Biochemist: The target is the bacterial phosphoribosylformylglycinamidine synthase subunit PurS: MQFACEIIISPRSDILDPEGDAIGRSLARLNFSGASEVRVGKYMTLQVEADSAEQARERVGEMCKALLVNPITEDYEVSVNQL

The starting nanobody, numbered sequentially along its chain, is: QVQLVESGGGLVQAGDSLRLSCAASGRTSIIRGMAWFRQAPGKEREFVAAISWHGRFPYYADSVRGRFTISKDNAKNTVNLRMNSLKSEDTAIYYCAAALRGLGDEYYKEELYNYWGQGTQVTVSS

In silico complex, binder last:
Amino acid sequence: MQFACEIIISPRSDILDPEGDAIGRSLARLNFSGASEVRVGKYMTLQVEADSAEQARERVGEMCKALLVNPITEDYEVSVNQL
Amino acid sequence: QVQLVESGGGLVQAGDSLRLSCAASGRTSIIRGMAWFRQAPGKEREFVAAISWHGRFPYYADSVRGRFTISKDNAKNTVNLRMNSLKSEDTAIYYCAAALRGLGDEYYKEELYNYWGQGTQVTVSS
Repeated sequence: MQFACEIIISPRSDILDPEGDAIGRSLARLNFSGASEVRVGKYMTLQVEADSAEQARERVGEMCKALLVNPITEDYEVSVNQL
Repeated sequence: QVQLVESGGGLVQAGDSLRLSCAASGRTSIIRGMAWFRQAPGKEREFVAAISWHGRFPYYADSVRGRFTISKDNAKNTVNLRMNSLKSEDTAIYYCAAALRGLGDEYYKEELYNYWGQGTQVTVSS
């Protein structure tokens, strides 16, 4: 079976986000006052062949731990849906 | 420190609905996800449902999927569990738990959760 997978990757709340910080400073220079705590993450999609949604989620979790997510600086969430 | 307080437990009849709430207080900005676990008499505590602090992806144990709904109220720092079509096997003490890391793919594991409430009793009679 084929599964459509979504992955949301975000900086850990206790870790600096240099890209978000840089964007925040740029917004201020462009006179967009009142913005703060800019955080930048990643949204990924992929398709996985698996025997069940549970197996698909487990396989994507392994991909996250092995490659897609930096466990020191990032958190992630996974959603799977059968195609 | 994070403190979690459950409410909404009680005695109901099979087939009824019940809504549990868990209010988080203290340093709630460090919370990345919340969950409900339950423990029936003489059994190990088991996962029921979880939701990320963003509120985007809910997770359910197979035994409650389709009957229970977890939701989050960001303005009040509360997580709710709506329990429909209750059965006698849903009788348990329900515990709220909070994680300091994203739920990932291991949302069902007790070890992920750093803070726990004292529990609220749900009793379903026939």

Structural biologist: Every structure and binding outcome here is computed rather than measured.

Biochemist: The first candidate is Phe57Ile + Tyr59Phe, in the nanobody's CDR2. What do those residues touch?

Structural biologist: Phe57 lies against the target's strand residues Ile8, Glu77, Val78 and Ser79, and Tyr59 grazes Glu77 and Val78. Predicted affinity falls, and no reliable pose emerges. Isoleucine may cover the strands poorly, but either mutation could be responsible.

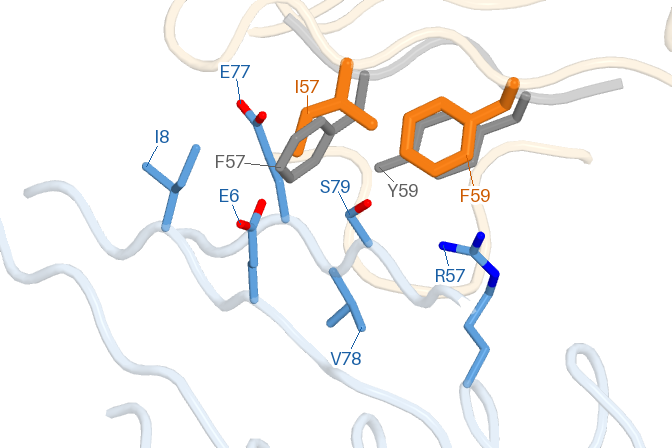
Phe57Ile + Tyr59Phe near target Ile8, Glu77 and Val78, with old side chains gray, new ones orange and target residues blue. Dashes in these pictures mark polar contacts in a single prediction; the text goes by what most predictions agree on, which may be fewer bonds.

Biochemist: And Ser52Tyr + Arg101Trp?

Structural biologist: Ser52 hydrogen-bonds to target Glu77. Arg101, in CDR3, forms a salt bridge with target Asp75 and hydrogen-bonds to the backbone of Pro71 and Glu74. Predicted affinity is lower, with the pose uncertain. Bulky rings probably suit at least one of these polar sites badly.

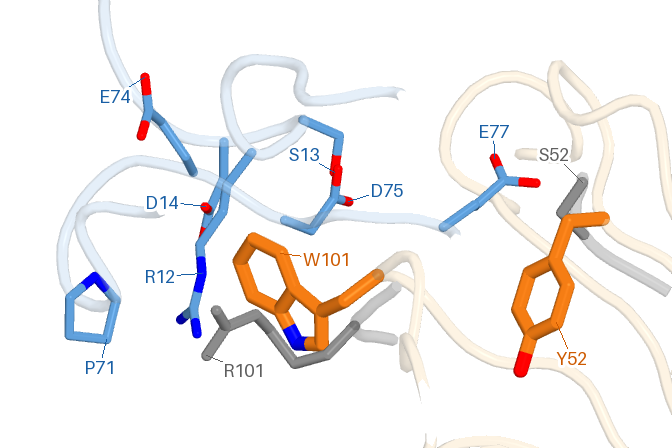
Ser52Tyr + Arg101Trp with target Pro71, Glu74, Asp75 and Glu77.

Biochemist: What about Phe57Trp, on that same strand patch around target Ile8?

Structural biologist: Predicted affinity rises, making this the baseline. Tryptophan keeps phenylalanine's contacts and also reaches target Glu6, so the broader ring seems to cover the strands better. Elsewhere, binder Arg32 gains a hydrogen bond to target Ser13.

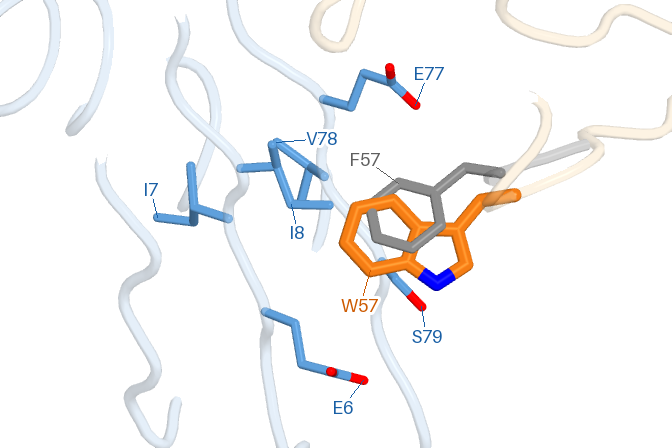
Phe57Trp with target Glu6, Ile8, Glu77, Val78 and Ser79.

Biochemist: How does Ile30Gln, in CDR1, compare?

Structural biologist: Ile30 has no lasting contact with the target, and predicted affinity is essentially unchanged. Glutamine makes none either, though Arg32 loses that new hydrogen bond. We keep isoleucine.

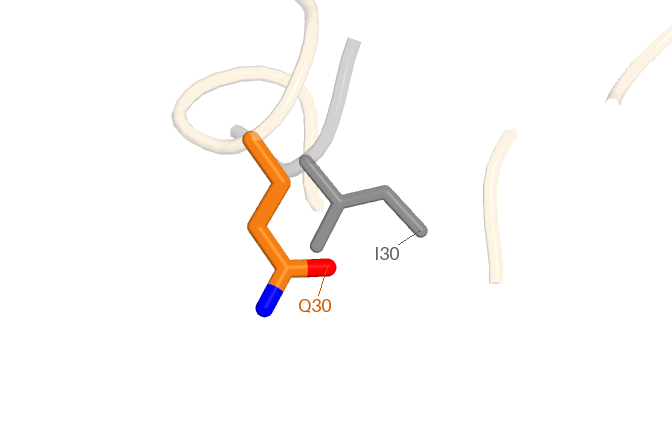
Ile30Gln, with no target residue close enough to draw.

Biochemist: Arg101Gly removes the side chain that bridges to target Asp75. What happens?

Structural biologist: Predicted affinity falls. Glycine only brushes Asp75. Arginine's salt bridge and hydrogen bonds apparently outweigh the cost of sitting beside the target's positively charged Arg12.

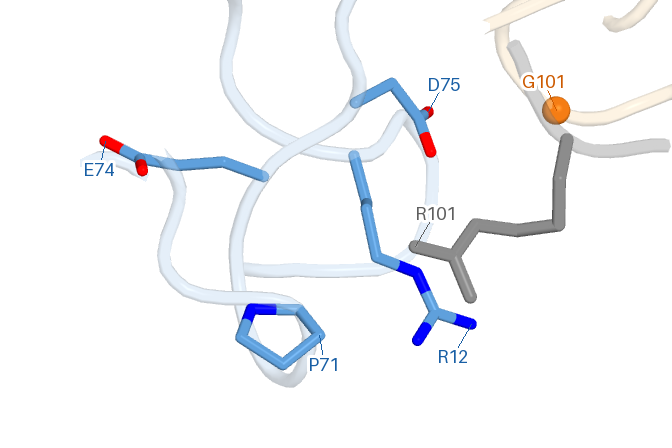
Arg101Gly with target Arg12, Pro71, Glu74 and Asp75.

Biochemist: And Tyr59His?

Structural biologist: In this baseline, Tyr59 hydrogen-bonds to the backbone of target Val78. Predicted affinity holds about level. Histidine merely grazes Val78, suggesting that the bond contributes little. Tyrosine stays.

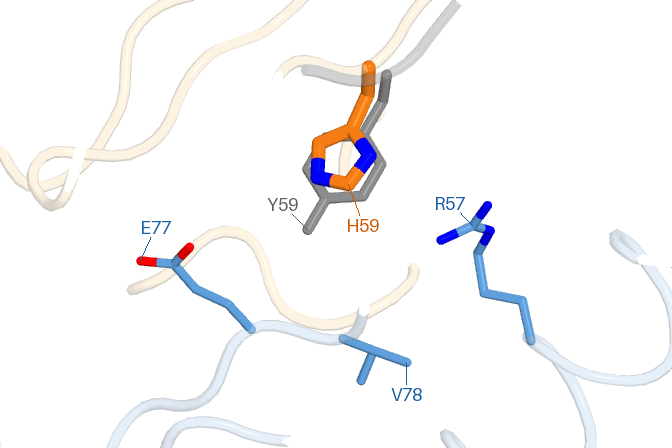
Tyr59His with target Arg57, Glu77 and Val78.

Biochemist: What does Gly102Glu + Tyr107His do in CDR3?

Structural biologist: Gly102's backbone hydrogen-bonds to target Asp75, while Tyr107 rests on and hydrogen-bonds to the target's helix residue Arg57. Predicted affinity falls sharply, leaving no dependable pose. Glutamate could be repelled by target Asp75 and Glu77, though histidine may share the blame.

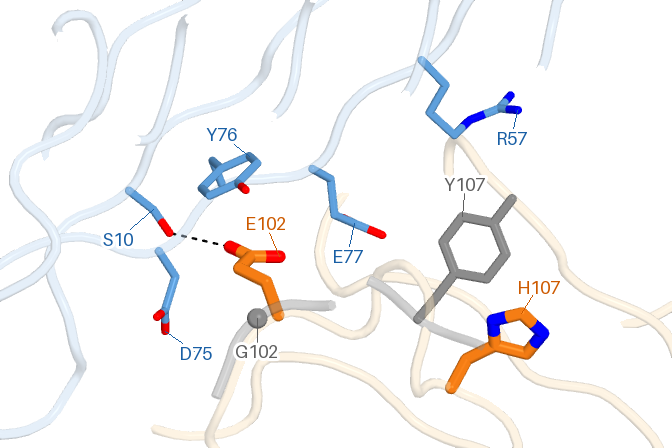
Gly102Glu + Tyr107His with target Arg57, Asp75 and Glu77.

Biochemist: And Gly102Phe + Leu103Phe?

Structural biologist: Gly102 offers just its backbone, and Leu103 hardly reaches target Tyr76. Predicted affinity is much higher, and this becomes the baseline. Phe102 keeps the Asp75 bond, pairs backbone to backbone with Tyr76 and lies against Glu77, while Phe103 packs against Tyr76. Binder Arg32 also trades its bond to target Ser13 for one to the Pro11 backbone. Together, the rings probably bury more of the target's strand.

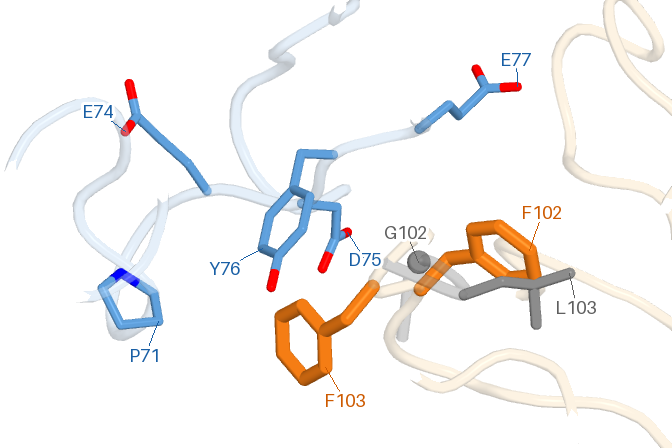
Gly102Phe + Leu103Phe with target Asp75, Tyr76 and Glu77.

Biochemist: How about Arg101Lys + Tyr107His?

Structural biologist: Arg101 still holds target Pro71, Glu74 and Asp75, and Tyr107 rests on target Arg57. Predicted affinity is far lower. Lysine only skims target Arg12 and Asp75, and histidine scarcely meets Arg57. Positive charge alone seems unable to reproduce arginine's hydrogen bonds, although the two mutations' effects aren't separated.

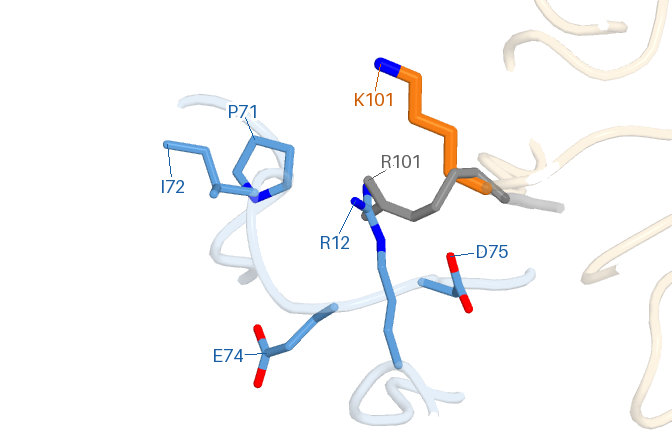
Arg101Lys with target Arg12, Pro71, Glu74 and Asp75.

Biochemist: What of Tyr59Asn + Arg101Asn + Glu106Asp + Tyr107Asn?

Structural biologist: Both tyrosines lean on target Arg57, Arg101 bridges to target Asp75, and Glu106 to target Lys65. Predicted affinity falls steeply, and the pose is unresolved. Every replacement is shorter, so several partners may be out of reach.

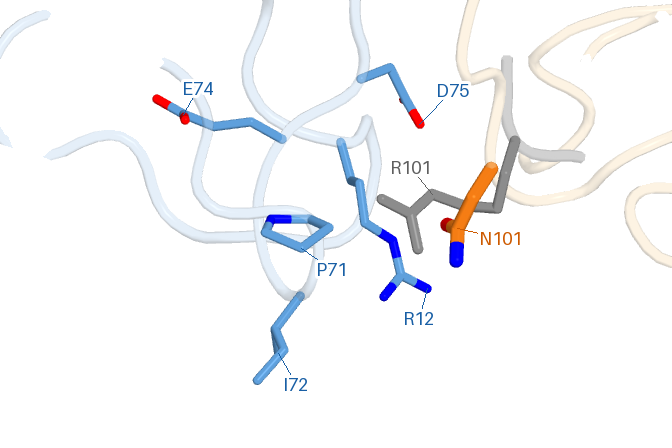
Arg101Asn with target Arg12, Pro71, Glu74 and Asp75.

Biochemist: Could Arg101Asp + Gly104Glu make use of the positive charge on target Arg12?

Structural biologist: Arg101 sits between that residue and Asp75, and Gly104 pairs with the backbone of target Tyr76. Predicted affinity is much lower, without a trustworthy pose. Aspartate would face the acidic Asp75, and glutamate might crowd the backbone pairing.

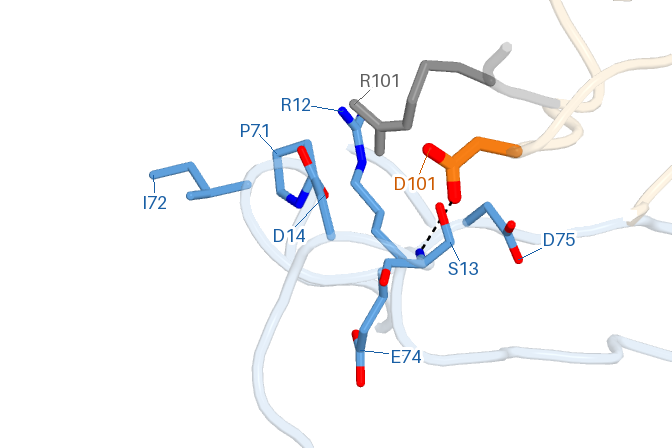
Arg101Asp with target Arg12, Glu74 and Asp75.

Biochemist: And Phe102Leu, where the ring lies against target Glu77?

Structural biologist: Predicted affinity falls. Leucine keeps the same contacts, so these don't explain the result directly. However, binder Trp53 loses its packing against target Asp75 and Glu77, and Gly104 its bond to target Arg57. The ring may help position its neighbors.

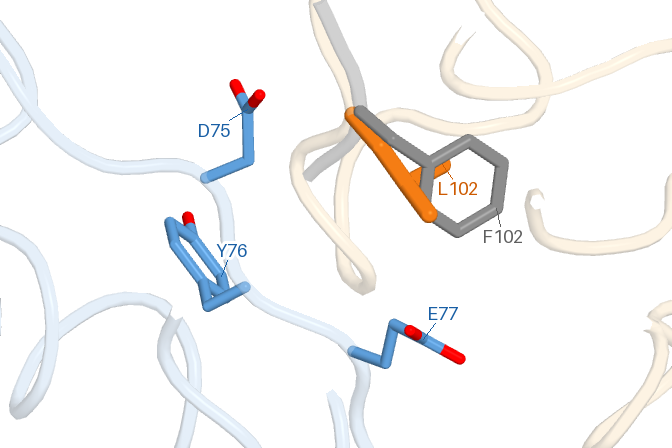
Phe102Leu with target Asp75, Tyr76 and Glu77.

Biochemist: What about Trp57Phe + Phe102Gly, restoring the starting residues at both positions?

Structural biologist: Trp57 spans the target's strands from Glu6 to Ser79, and Phe102 covers Glu77. Predicted affinity falls a long way, and no clear pose forms. The lost aromatic surface is the likely cause, and Phe103 doesn't make up for it.

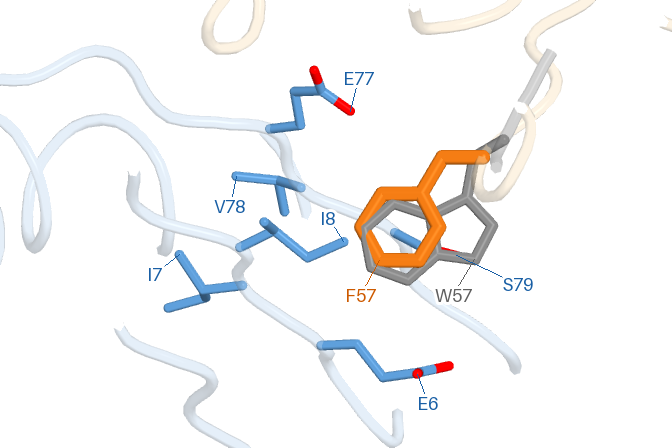
Trp57Phe with target Glu6, Ile8, Glu77 and Ser79.

Biochemist: And Arg32Ser + Phe102Ile?

Structural biologist: Arg32 bonds to the backbone of target Pro11, touches Ser13 and forms a salt bridge with Asp75, while Phe102 covers Glu77. Predicted affinity is lower. Serine hydrogen-bonds to Ser13 and Asp75 but offers no charge. Isoleucine keeps the backbone bonds but packs against Asp75 instead of Glu77, and Trp53 again loses contact. Either change could account for the decline.

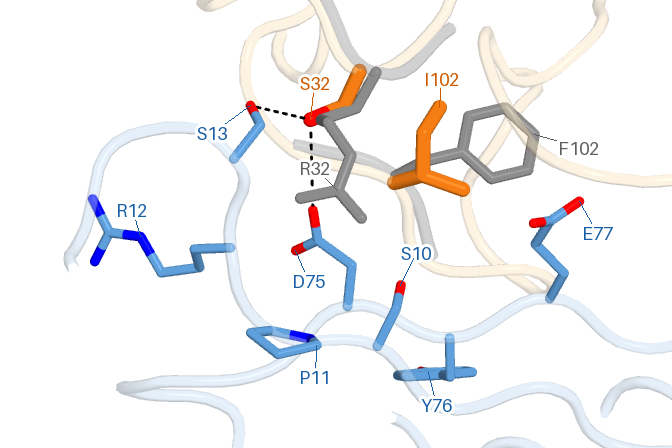
Arg32Ser + Phe102Ile with target Pro11, Ser13, Asp75 and Glu77.

Biochemist: How does Ser29Gln + Phe102Trp fare?

Structural biologist: Ser29 just brushes target Ser13, and Phe102 lies along the strand from Asp75 to Glu77. Predicted affinity stays about the same, so the baseline stands. Both replacements keep their predecessors' contacts, suggesting that position 102 accepts a larger ring without obvious benefit.

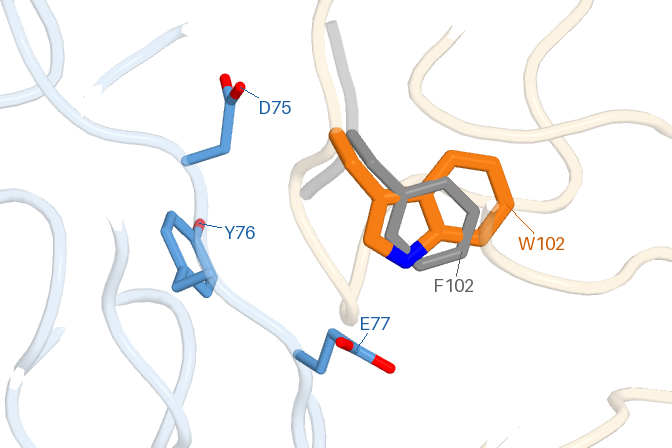
Phe102Trp with target Asp75, Tyr76 and Glu77.

Biochemist: And Ser52Lys + Phe102Leu, both at residues touching target Glu77?

Structural biologist: Predicted affinity is far lower, with no convincing pose. Leucine alone was less damaging, which implicates lysine. Despite its complementary charge, it may be too long for serine's place.

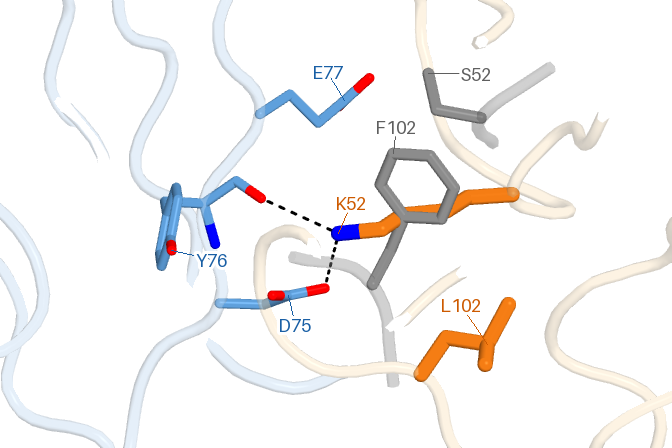
Ser52Lys + Phe102Leu with target Asp75, Tyr76 and Glu77.

Biochemist: What does Ile30Gln + Gly33Ala + Arg56Asn + Glu111Asp do?

Structural biologist: Ile30's backbone now hydrogen-bonds to target Ser13, Arg56 grazes target Glu6 and Ile8, and the others make no regular contact. Predicted affinity rises, and all four are carried forward. Gln30 rests against Ser13 and Asn56 brushes target Glu77, while Ala33 and Asp111 stay clear of the target. Binder His54 and Gly55 gain hydrogen bonds to Glu77 as Trp53 loses its packing. A resettled CDR2 could explain the gain, but no single mutation can be credited.

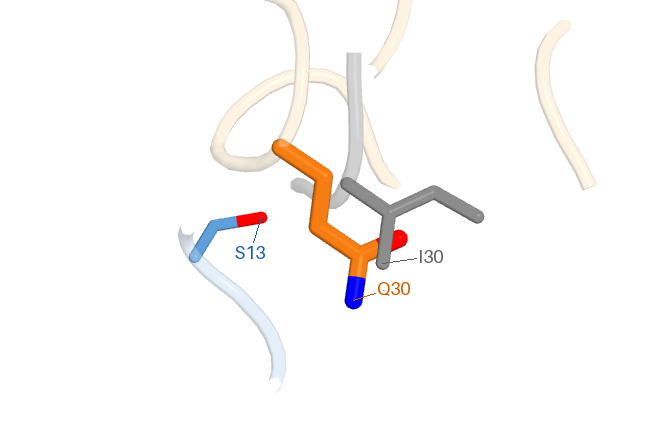
Ile30Gln with target Ser13.

Biochemist: And Arg32Asn + Gly104Ile?

Structural biologist: Arg32 links target Pro11, Ser13 and Asp75, and Gly104 pairs with the backbone of target Tyr76. Predicted affinity falls sharply, and the pose can't be placed reliably. Asparagine can't form the salt bridge, and a branched isoleucine may obstruct the pairing.

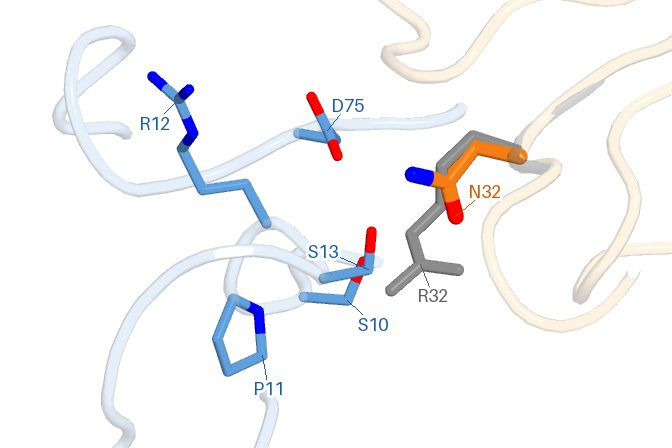
Arg32Asn, laid onto the baseline's pose, with target Pro11, Ser13 and Asp75.

Biochemist: Which design comes out best overall?

Structural biologist: The one carrying Ile30Gln + Gly33Ala + Arg56Asn + Phe57Trp + Gly102Phe + Leu103Phe + Glu111Asp. Its predicted affinity is much higher than the starting nanobody's, and its interface is modelled with confidence: QVQLVESGGGLVQAGDSLRLSCAASGRTSQIRAMAWFRQAPGKEREFVAAISWHGNWPYYADSVRGRFTISKDNAKNTVNLRMNSLKSEDTAIYYCAAALRFFGDEYYKEDLYNYWGQGTQVTVSS

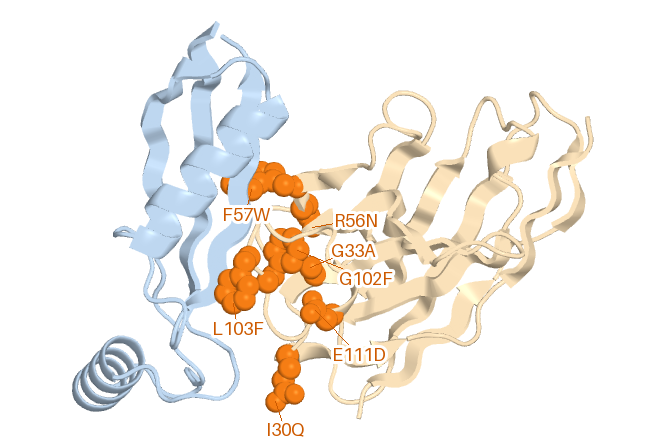
The final complex, with the target pale blue, the binder pale orange and side chains that differ from the start as orange spheres.

Biochemist: So what does this target want from a binder?

Structural biologist: The predictions favor backbone pairing with the target's strand at Tyr76, through binder positions 102 and 104, with aromatic cover around it. That means tryptophan at 57, over target Ile8 and its neighbors, and phenylalanines at 102 and 103, with tryptophan apparently tolerated at 102.

They also favor arginines at binder positions 101 and 32 for target Asp75, and a small serine at 52 that joins His54 and Gly55 in hydrogen-bonding to target Glu77. On the target's helix, Lys65 pairs with binder Asp105 and Glu106, and Arg57 lies against binder Tyr107.

The predictions argue against replacing Arg101 or shrinking the ring at 102. Bulk at 52, any side chain at 104, acidic residues facing target Asp75 or Glu77, and loss of Arg32 or Tyr107 also look unfavorable, though that evidence comes from combined mutations.